# Side-chain swaps in a minibinder against a bacterial transcriptional regulator

The target was a transcriptional regulator from Pseudomonadota, possibly a single domain of the full protein. Its site was mostly helical, mixing hydrophobic patches with charged side chains.

Target sequence: MLRKLAGSHAANQVARRLVVPPHRQGSQAQFIDEPLPERANGEKLAGLLDWLRANLQTDHSLDALAARMAMSRRNFTRRFRQTTGTTVGAWLVGQRVALAQRLLEDTDLPVDRIAETSGFRTGATLRQQFAQTLKTSPSAYRRAFRGV

Starting binder, 93 residues in four helices: SHIEKEIKKNIKRIKELIEIIEKHPFYQNITLLFRKLLFAVVKQKDPEIRLRAAELLVKLLELYKESIETEDPEKPLKEAEKTFKELVKVLNQ

A model of the two together, with the target as the first chain:
């Protein structure tokens, strides 16, 4: 099922990302990294992202994350999108799918254990997200990597 | 066979490069695409097509990694776009 993954829409999305990298003309301010006057907030957000990647199994509400950043919900949502290019929810799902992919590729852990470790709670939820995101099941995903 | 060994070598390198790239906080959307491409590569039934696709994905990831490490990213990104288009063409065969 390559048509939806490797179609011209996917090509346009990657080309857009690959053509608009941060430019380092003078400072990190024009990169998605912070301008110098806002460095403390940028370091804080990068730290939040690192923390989220280490705590994917925990529920994260938008209000709780905004409070951790000492920001209004509106300001936090805007800043998060500027930094990551997506919403908090979509970012978390993507990170959880990526962790599940690594575990399926690299371990023999049962699918239910992978779901718990990667933050989906149940194998059913993980399967739903794999169907939506990758158009495959976790078991089929694992099998494709065992054949190589 | 030498083809299967080369495929395994390239798959290992692809996984290493994706992990390096996805640790960068500002490029996390694109790692999902790279892992989708990896899945498309490993699904190729023809081992010669699979090897060529894997080699192109390594090249793409190396160019992308270079673009985030250099102060002049335009040249590696232009070549990455060309490489991505060729990879998609190979995967659709």
């Amino acid at each position: 099922m390559l048509r939806k993954l490797a179609g011209s829409h996917a090509a346009n999305q990657v080309a857009r990302r690959l053509v608009v990298p941060p430019h380092r003309q003078g400072s990190q301010a024009q990169f998605i990294d912070e301008p110098l006057p806002e460095r403390a907030n940028g370091e804080k957000l990068a730290g939040l992202l690192d923390w989220l990647r280490a705590n994917l199994q925990t529920d994260h509400s938008l209000d709780a994350l905004a409070a951790r950043m000492a920001m209004s919900r509106r300001n936090f949502t805007r800043r998060f999108r500027q930094t990551t290019g997506t919403t908090v929810g979509a970012w978390l799902v993507g990170q959880r799918v990526a962790l599940a992919q690594r575990l399926l590729e690299d371990t023999d852990l049962p699918v239910d254990r992978i779901a718990e470790t990667s933050g989906f709670r149940t194998g059913a939820t993980l399967r739903q997200q794999f169907a939506q995101t990758l158009k495959t099941s976790p078991s089929a995903y694992r099998r494709a990597f065992r054949g190589v | 066979s030498h083809i299967e060994k080369e495929i395994k070598k390239n798959i290992k390198r692809i996984k290493e490069l994706i992990e390096i790239i996805e640790k960068h906080p500002f490029y996390q959307n694109i790692t999902l695409l790279f892992r989708k491409l990896l899945f498309a590569v490993v699904k190729q039934k023809d081992p010669e097509i699979r090897l060529r696709a894997a080699e192109l994905l390594v090249k793409l990831l190396e160019l992308y990694k270079e673009s985030i490490e250099t102060e002049d990213p335009e040249k590696p990104l232009k070549e990455a776009e060309k490489t991505f288009k060729e990879l998609v063409k190979v995967l659709n065969q």

Nothing was measured in the lab: every structure was predicted, and each effect was judged from the computed interface. Each variant was built on the current lead, initially the starting binder, and compared with it.

## K15I

Binder Lys15, in helix 1, lay against target Glu105 and formed a salt bridge with Asp106. In the K15I variant, predicted recognition of the target was far poorer. Isoleucine reached target Phe145 instead, which probably could not repay the lost charge pairing.

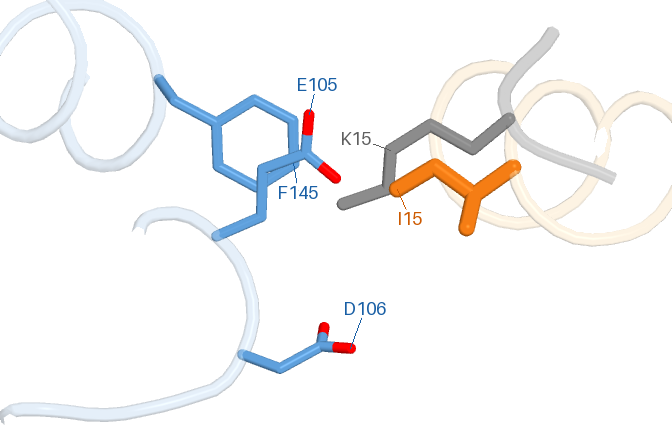
K15I near target Glu105, Asp106 and Phe145, with the old side chain gray, the new one orange and target residues blue. Only one of the repeated predictions is pictured each time, with dashes for its possible hydrogen bonds; some don't hold up in repeat predictions, and the text doesn't count them.

## K15S

Serine replaced the same lysine beside target Glu105 and Asp106. Under K15S, the modelled interface became weaker. The binder shifted, and Ser15 only grazed target Glu105. Both swaps here suggested that this acidic patch needed a long, positive side chain.

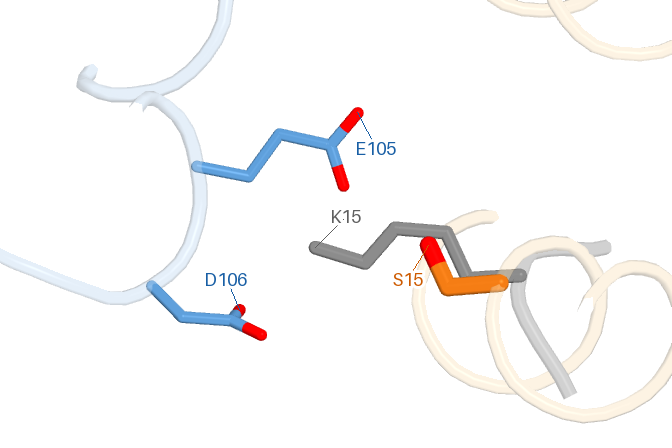
K15S with target Glu105 and Asp106.

## E19Q, Q28R and L91V

Binder Glu19 (helix 1) rested on target Arg102, close to the like-charged Asp106. Binder Gln28 (helix 2) hydrogen-bonded to target Trp91, and binder Leu91 (helix 4) brushed target Leu2. Together, these swaps were a neutral change for predicted binding, and were not kept. Gln19 and Arg28 made only glancing contacts, and Val91 no steady one. Relief of the repulsion at position 19 may have offset the losses.

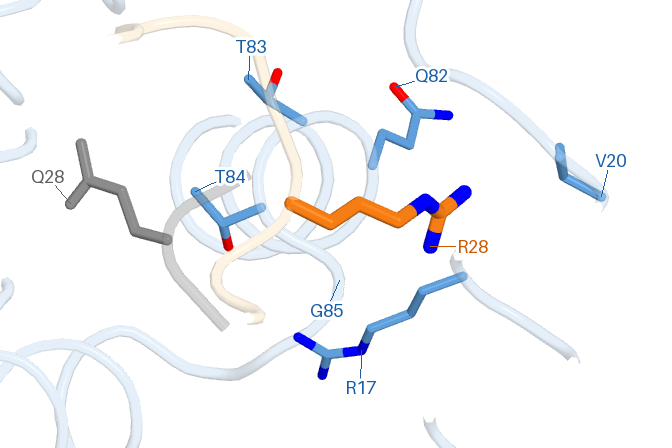
Q28R near target Arg17, Thr84 and Gly85, with the old binder laid onto the new pose.

## Y27M, R35E and R50V

In helix 2, binder Tyr27 touched target Pro22, while binder Arg35 lay across target Ala98, Gln101 and Arg102 and paired with Glu105. Binder Arg50 (helix 3) skimmed target Val148. This variant was expected to bind far less avidly than the current lead, and could not be placed reliably on the target. Reversing the charge facing target Glu105 was a plausible cause, though not an isolated one.

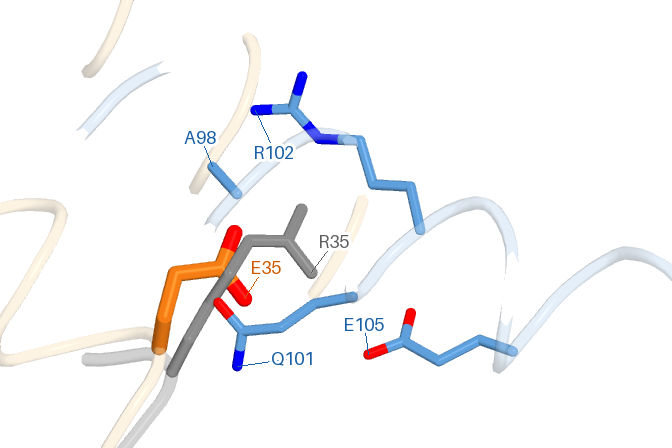
R35E with target Ala98, Gln101, Arg102 and Glu105.

## L77H

Binder Leu77, in helix 4, sat against target Leu18 and Pro21. The L77H variant was predicted to be about as good a binder as the current lead, which stayed in place. Histidine touched target Val19 and Pro21 and hydrogen-bonded to the Val19 backbone. Binder Phe26 left target Thr83 as the complex rearranged, so gains and losses may have cancelled.

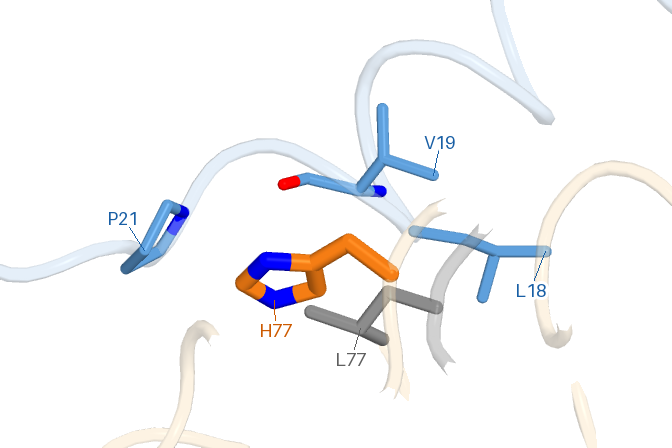
L77H with target Leu18, Val19 and Pro21.

## I30R, L38A and Q44R

In helix 2, binder Ile30 contacted target Arg17, and binder Leu38 contacted target Phe145. Binder Gln44, in a loop, had no steady partner. With these swaps, computed recognition was poorer. Arg30 hydrogen-bonded to the backbone of target Arg17 and Val20, Arg44 found no partner, and Ala38 hardly reached target Phe145. Thinner hydrophobic cover on that ring may have contributed.

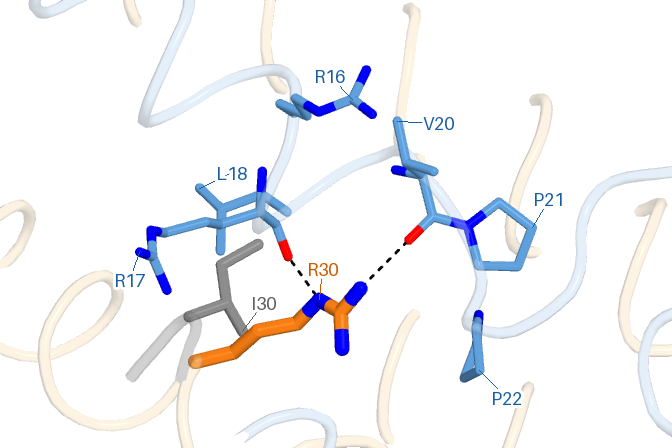
I30R with target Arg17, Leu18 and Val20.

## K43I

Binder Lys43, at the end of helix 2, lightly touched target Met1 and Ala144. Under K43I, the predicted interface became stronger, and this variant became the current lead. Ile43 itself only brushed target Ala144, so its contacts did not explain the gain. The effect may have been indirect: the binder resettled, bringing its Gln28 onto target Leu49 and its Glu19 away from target Asp106.

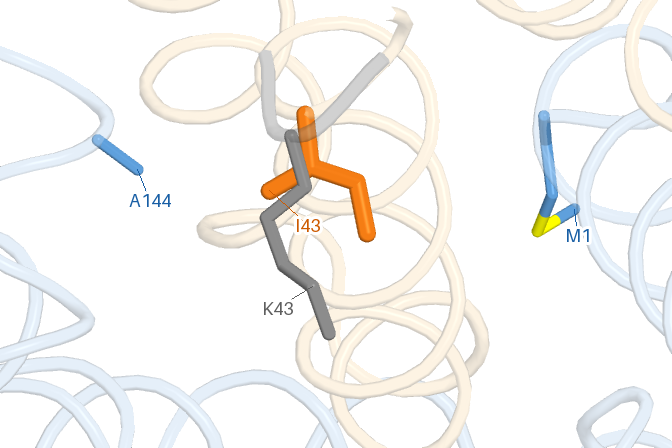
K43I with target Met1 and Ala144.

## L77R

In the new lead, binder Leu77 only skimmed target Ala11 and Val14. Introduced here, L77R was a setback for predicted binding. Arginine reached target Val19, but binder Lys15 lost a salt bridge to target Glu105, and binder Glu19 again approached target Asp106. These distant changes probably outweighed the local contact.

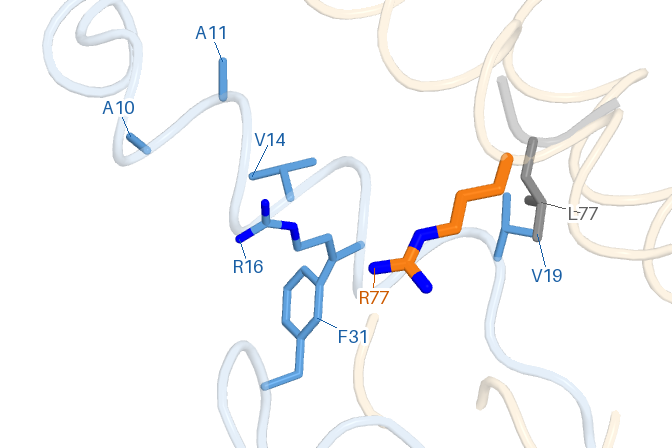
L77R with target Ala11, Val14, Arg16 and Val19.

## R35I, F39H and L77A

Binder Arg35 still paired with target Glu105, binder Phe39 (helix 2) lay on target Thr136 and Tyr141, and binder Leu77 remained marginal. The binder with these swaps was predicted to bind far less avidly than the current lead. No trustworthy arrangement emerged. Removing a salt bridge while making an aromatic contact more polar may have undermined helix 2.

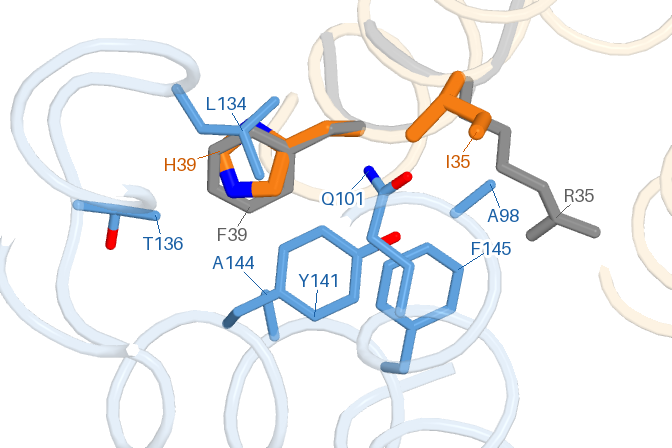
R35I and F39H near target Gln101, Thr136 and Tyr141, with the variant laid onto the earlier design's pose.

## Y27F, K36D and S67A

Binder Lys36, in helix 2, rested on target Thr133 and Leu134. Binder Tyr27 and Ser67 (helix 3) had no steady partners in this lead. The variant was a worse binder in the prediction. Phe27 found target Phe31, Ala67 stayed uninvolved, and Asp36 met target Leu5 instead. Aspartate may have been too short to replace lysine's packing, and binder Lys15 also lost its bridge to target Glu105.

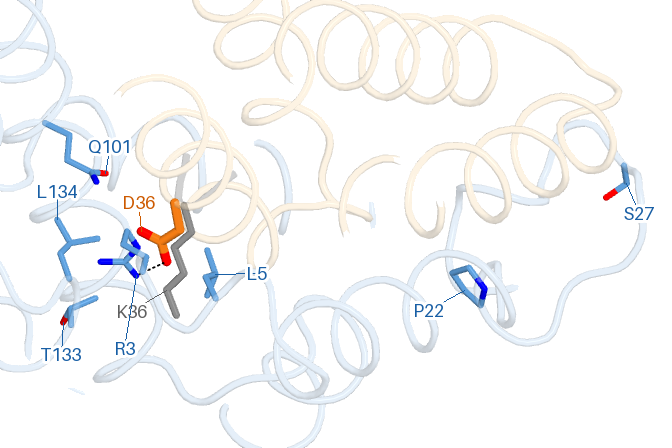
K36D with target Leu5, Thr133 and Leu134.

## N29G

Binder Asn29, early in helix 2, hydrogen-bonded to the backbone of target Thr84 and touched Thr86. In the N29G variant, modelled recognition was poorer. Glycine only grazed target Arg17, and binder Leu32 left target Val97 and Thr133. Having no side chain, glycine gave up those contacts and may also have loosened the helix.

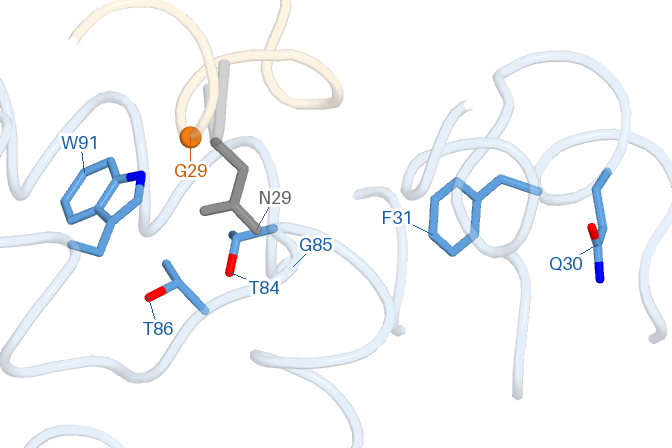
N29G with target Thr84, Gly85, Thr86 and Trp91.

## Q28R

Binder Gln28 now touched target Leu49 and hydrogen-bonded to Arg53. Under Q28R alone, the computed interface became weaker. Arg28 ended up near target Arg17, suggesting charge repulsion on top of the lost bond. The earlier neutral result with Q28R had involved two other swaps and a lead without that bond.

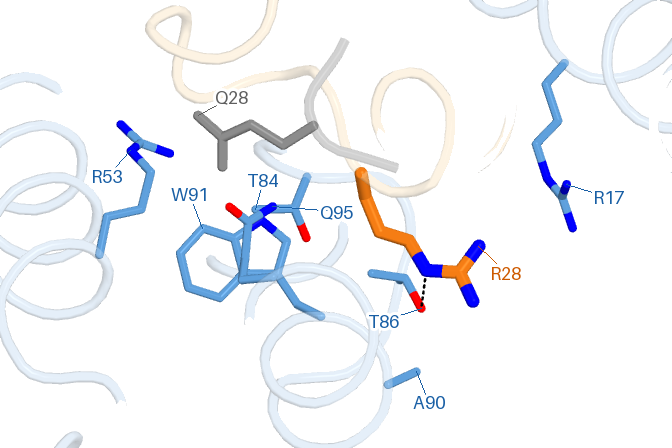
Q28R with target Arg17, Arg53 and Trp91.

## K23Q, Y27I and V42T

Binder Lys23 (helix 1) brushed target Arg53, and binder Tyr27 lacked a steady partner. Binder Val42 (helix 2) nestled against target Ala144, Phe145 and Val148. These swaps were a large setback for predicted binding. Gln23 and Ile27 made no lasting contact, Thr42 kept only target Phe145, and binder Gln28 lost target Leu49 and Arg53. A hydroxyl probably suited the hydrophobic patch poorly, although V42T was never tried alone.

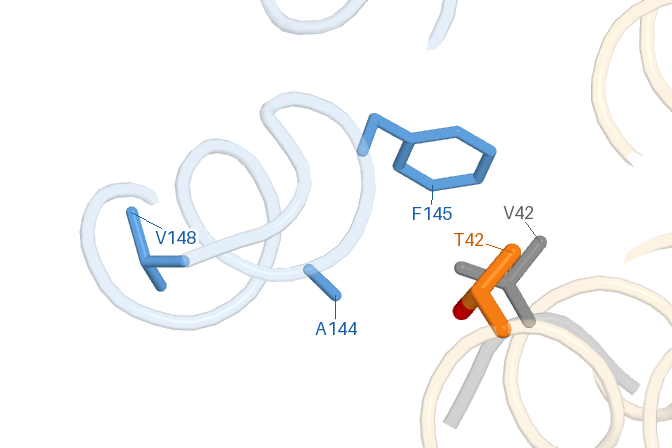
V42T with target Ala144, Phe145 and Val148.

## E69Q

Binder Glu69, in helix 3, had no steady contact with the target. The binder with E69Q was expected to bind less avidly than the current lead. Gln69 was equally detached, and although the binder moved, the contacts offered no explanation.

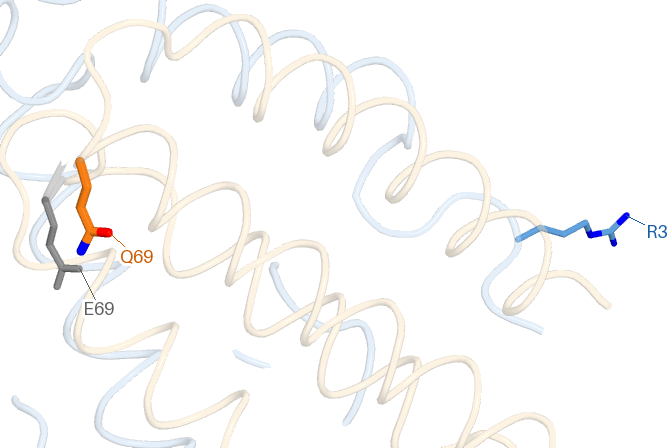
E69Q with target Arg3.

## L60V

Binder Leu60, in helix 3, just reached target Leu18. The L60V variant was modelled as a worse binder than the current lead. Valine lost that touch, binder Ile11 left target Val148, and binder Gln28 left target Leu49 and Arg53. The shorter, branched side chain may have altered how the binder's helices packed together.

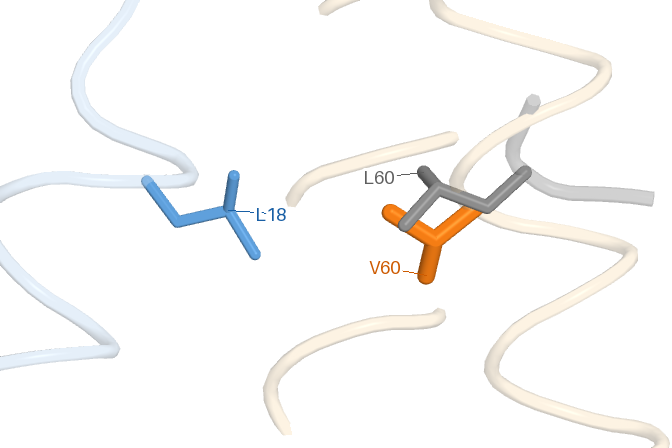
L60V with target Leu18.

## H24N, R35E and E69A

Binder His24, in the loop before helix 2, and binder Glu69 had no steady partners, whereas binder Arg35 bridged to target Glu105. Predicted recognition in this variant was far poorer, with no dependable placement on the target. Every variant lacking Arg35 had ended this way, which implicated that residue, though other swaps always came along.

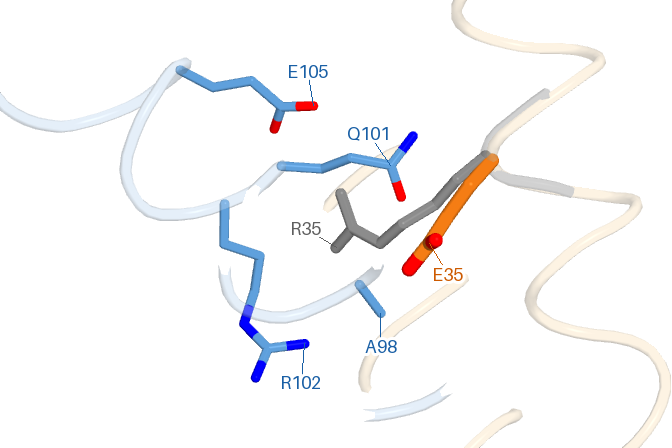
R35E near target Ala98, Gln101, Arg102 and Glu105, with the variant laid onto the earlier design's pose.

## H24N, N29Q and L77Y

Binder His24 had no steady partner, binder Asn29 bonded to the target Thr84 backbone, and binder Leu77 skimmed target Ala11 and Val14. Under these swaps, the predicted interface became stronger, and all three were kept. Asn24 stayed uninvolved, Gln29 lightly touched target Thr84, Thr86, Trp91 and Gln95, and Tyr77 settled on target Val19 and Pro21. Binder Glu22 gained a salt bridge to target Arg53, and binder Pro25 met target Ala46. The ring's packing and this repositioning may both have helped, but no swap could be credited alone.

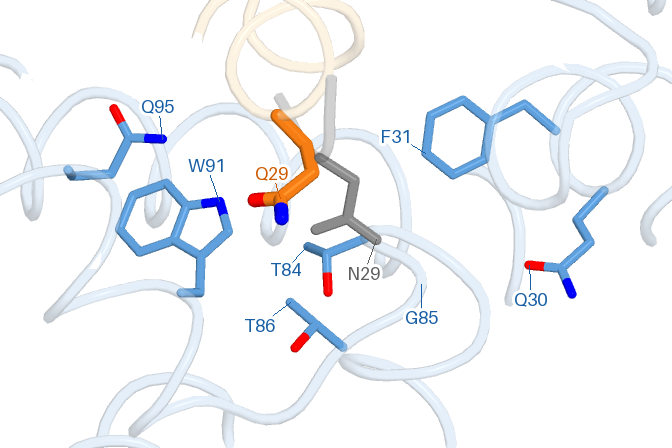
N29Q with target Thr84, Thr86, Trp91 and Gln95.

## What the predictions favored

The best design carried H24N, N29Q, K43I and L77Y. Its predicted binding was far better than the starting binder's, and its interface was modelled with confidence.

Final sequence: SHIEKEIKKNIKRIKELIEIIEKNPFYQQITLLFRKLLFAVVIQKDPEIRLRAAELLVKLLELYKESIETEDPEKPYKEAEKTFKELVKVLNQ

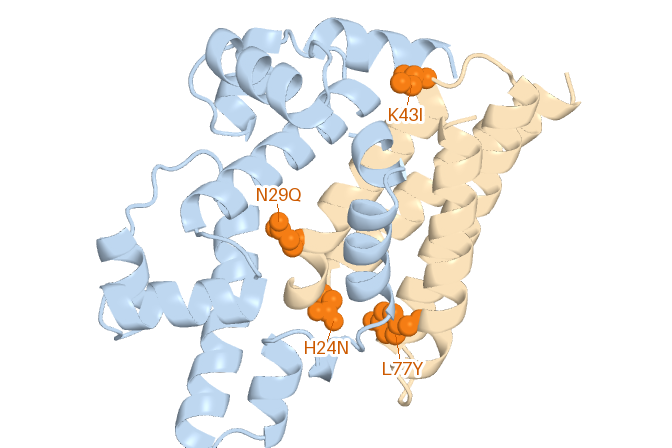
The final complex, with the target pale blue, the binder pale orange and the side chains that differ from the start as orange spheres.

The predictions favored a long, positive side chain at binder position 15, facing target Glu105 and Asp106, and a neutral, polar glutamine at position 28, which finally bonded to target Asp50. Binder Glu22 complemented target Arg53 and Arg102.

Evidence from combined swaps favored keeping binder Arg35 across target Ala98 and Gln101, although its salt bridge was absent from the final model, and Lys36 against target Leu134. It also favored hydrophobic side chains at binder positions 38, 39 and 42, covering target Tyr141, Ala144, Phe145 and Val148. At the edges, the models preferred isoleucine to lysine at binder position 43 and accepted an aromatic ring at 77, on target Val19 and Pro21.

The predictions argued against uncharged residues at binder position 15, arginine at 28 or 77, glycine at 29, and trimming Leu60 to valine. Even neutralizing Glu69, which had no steady target contact, carried a predicted cost.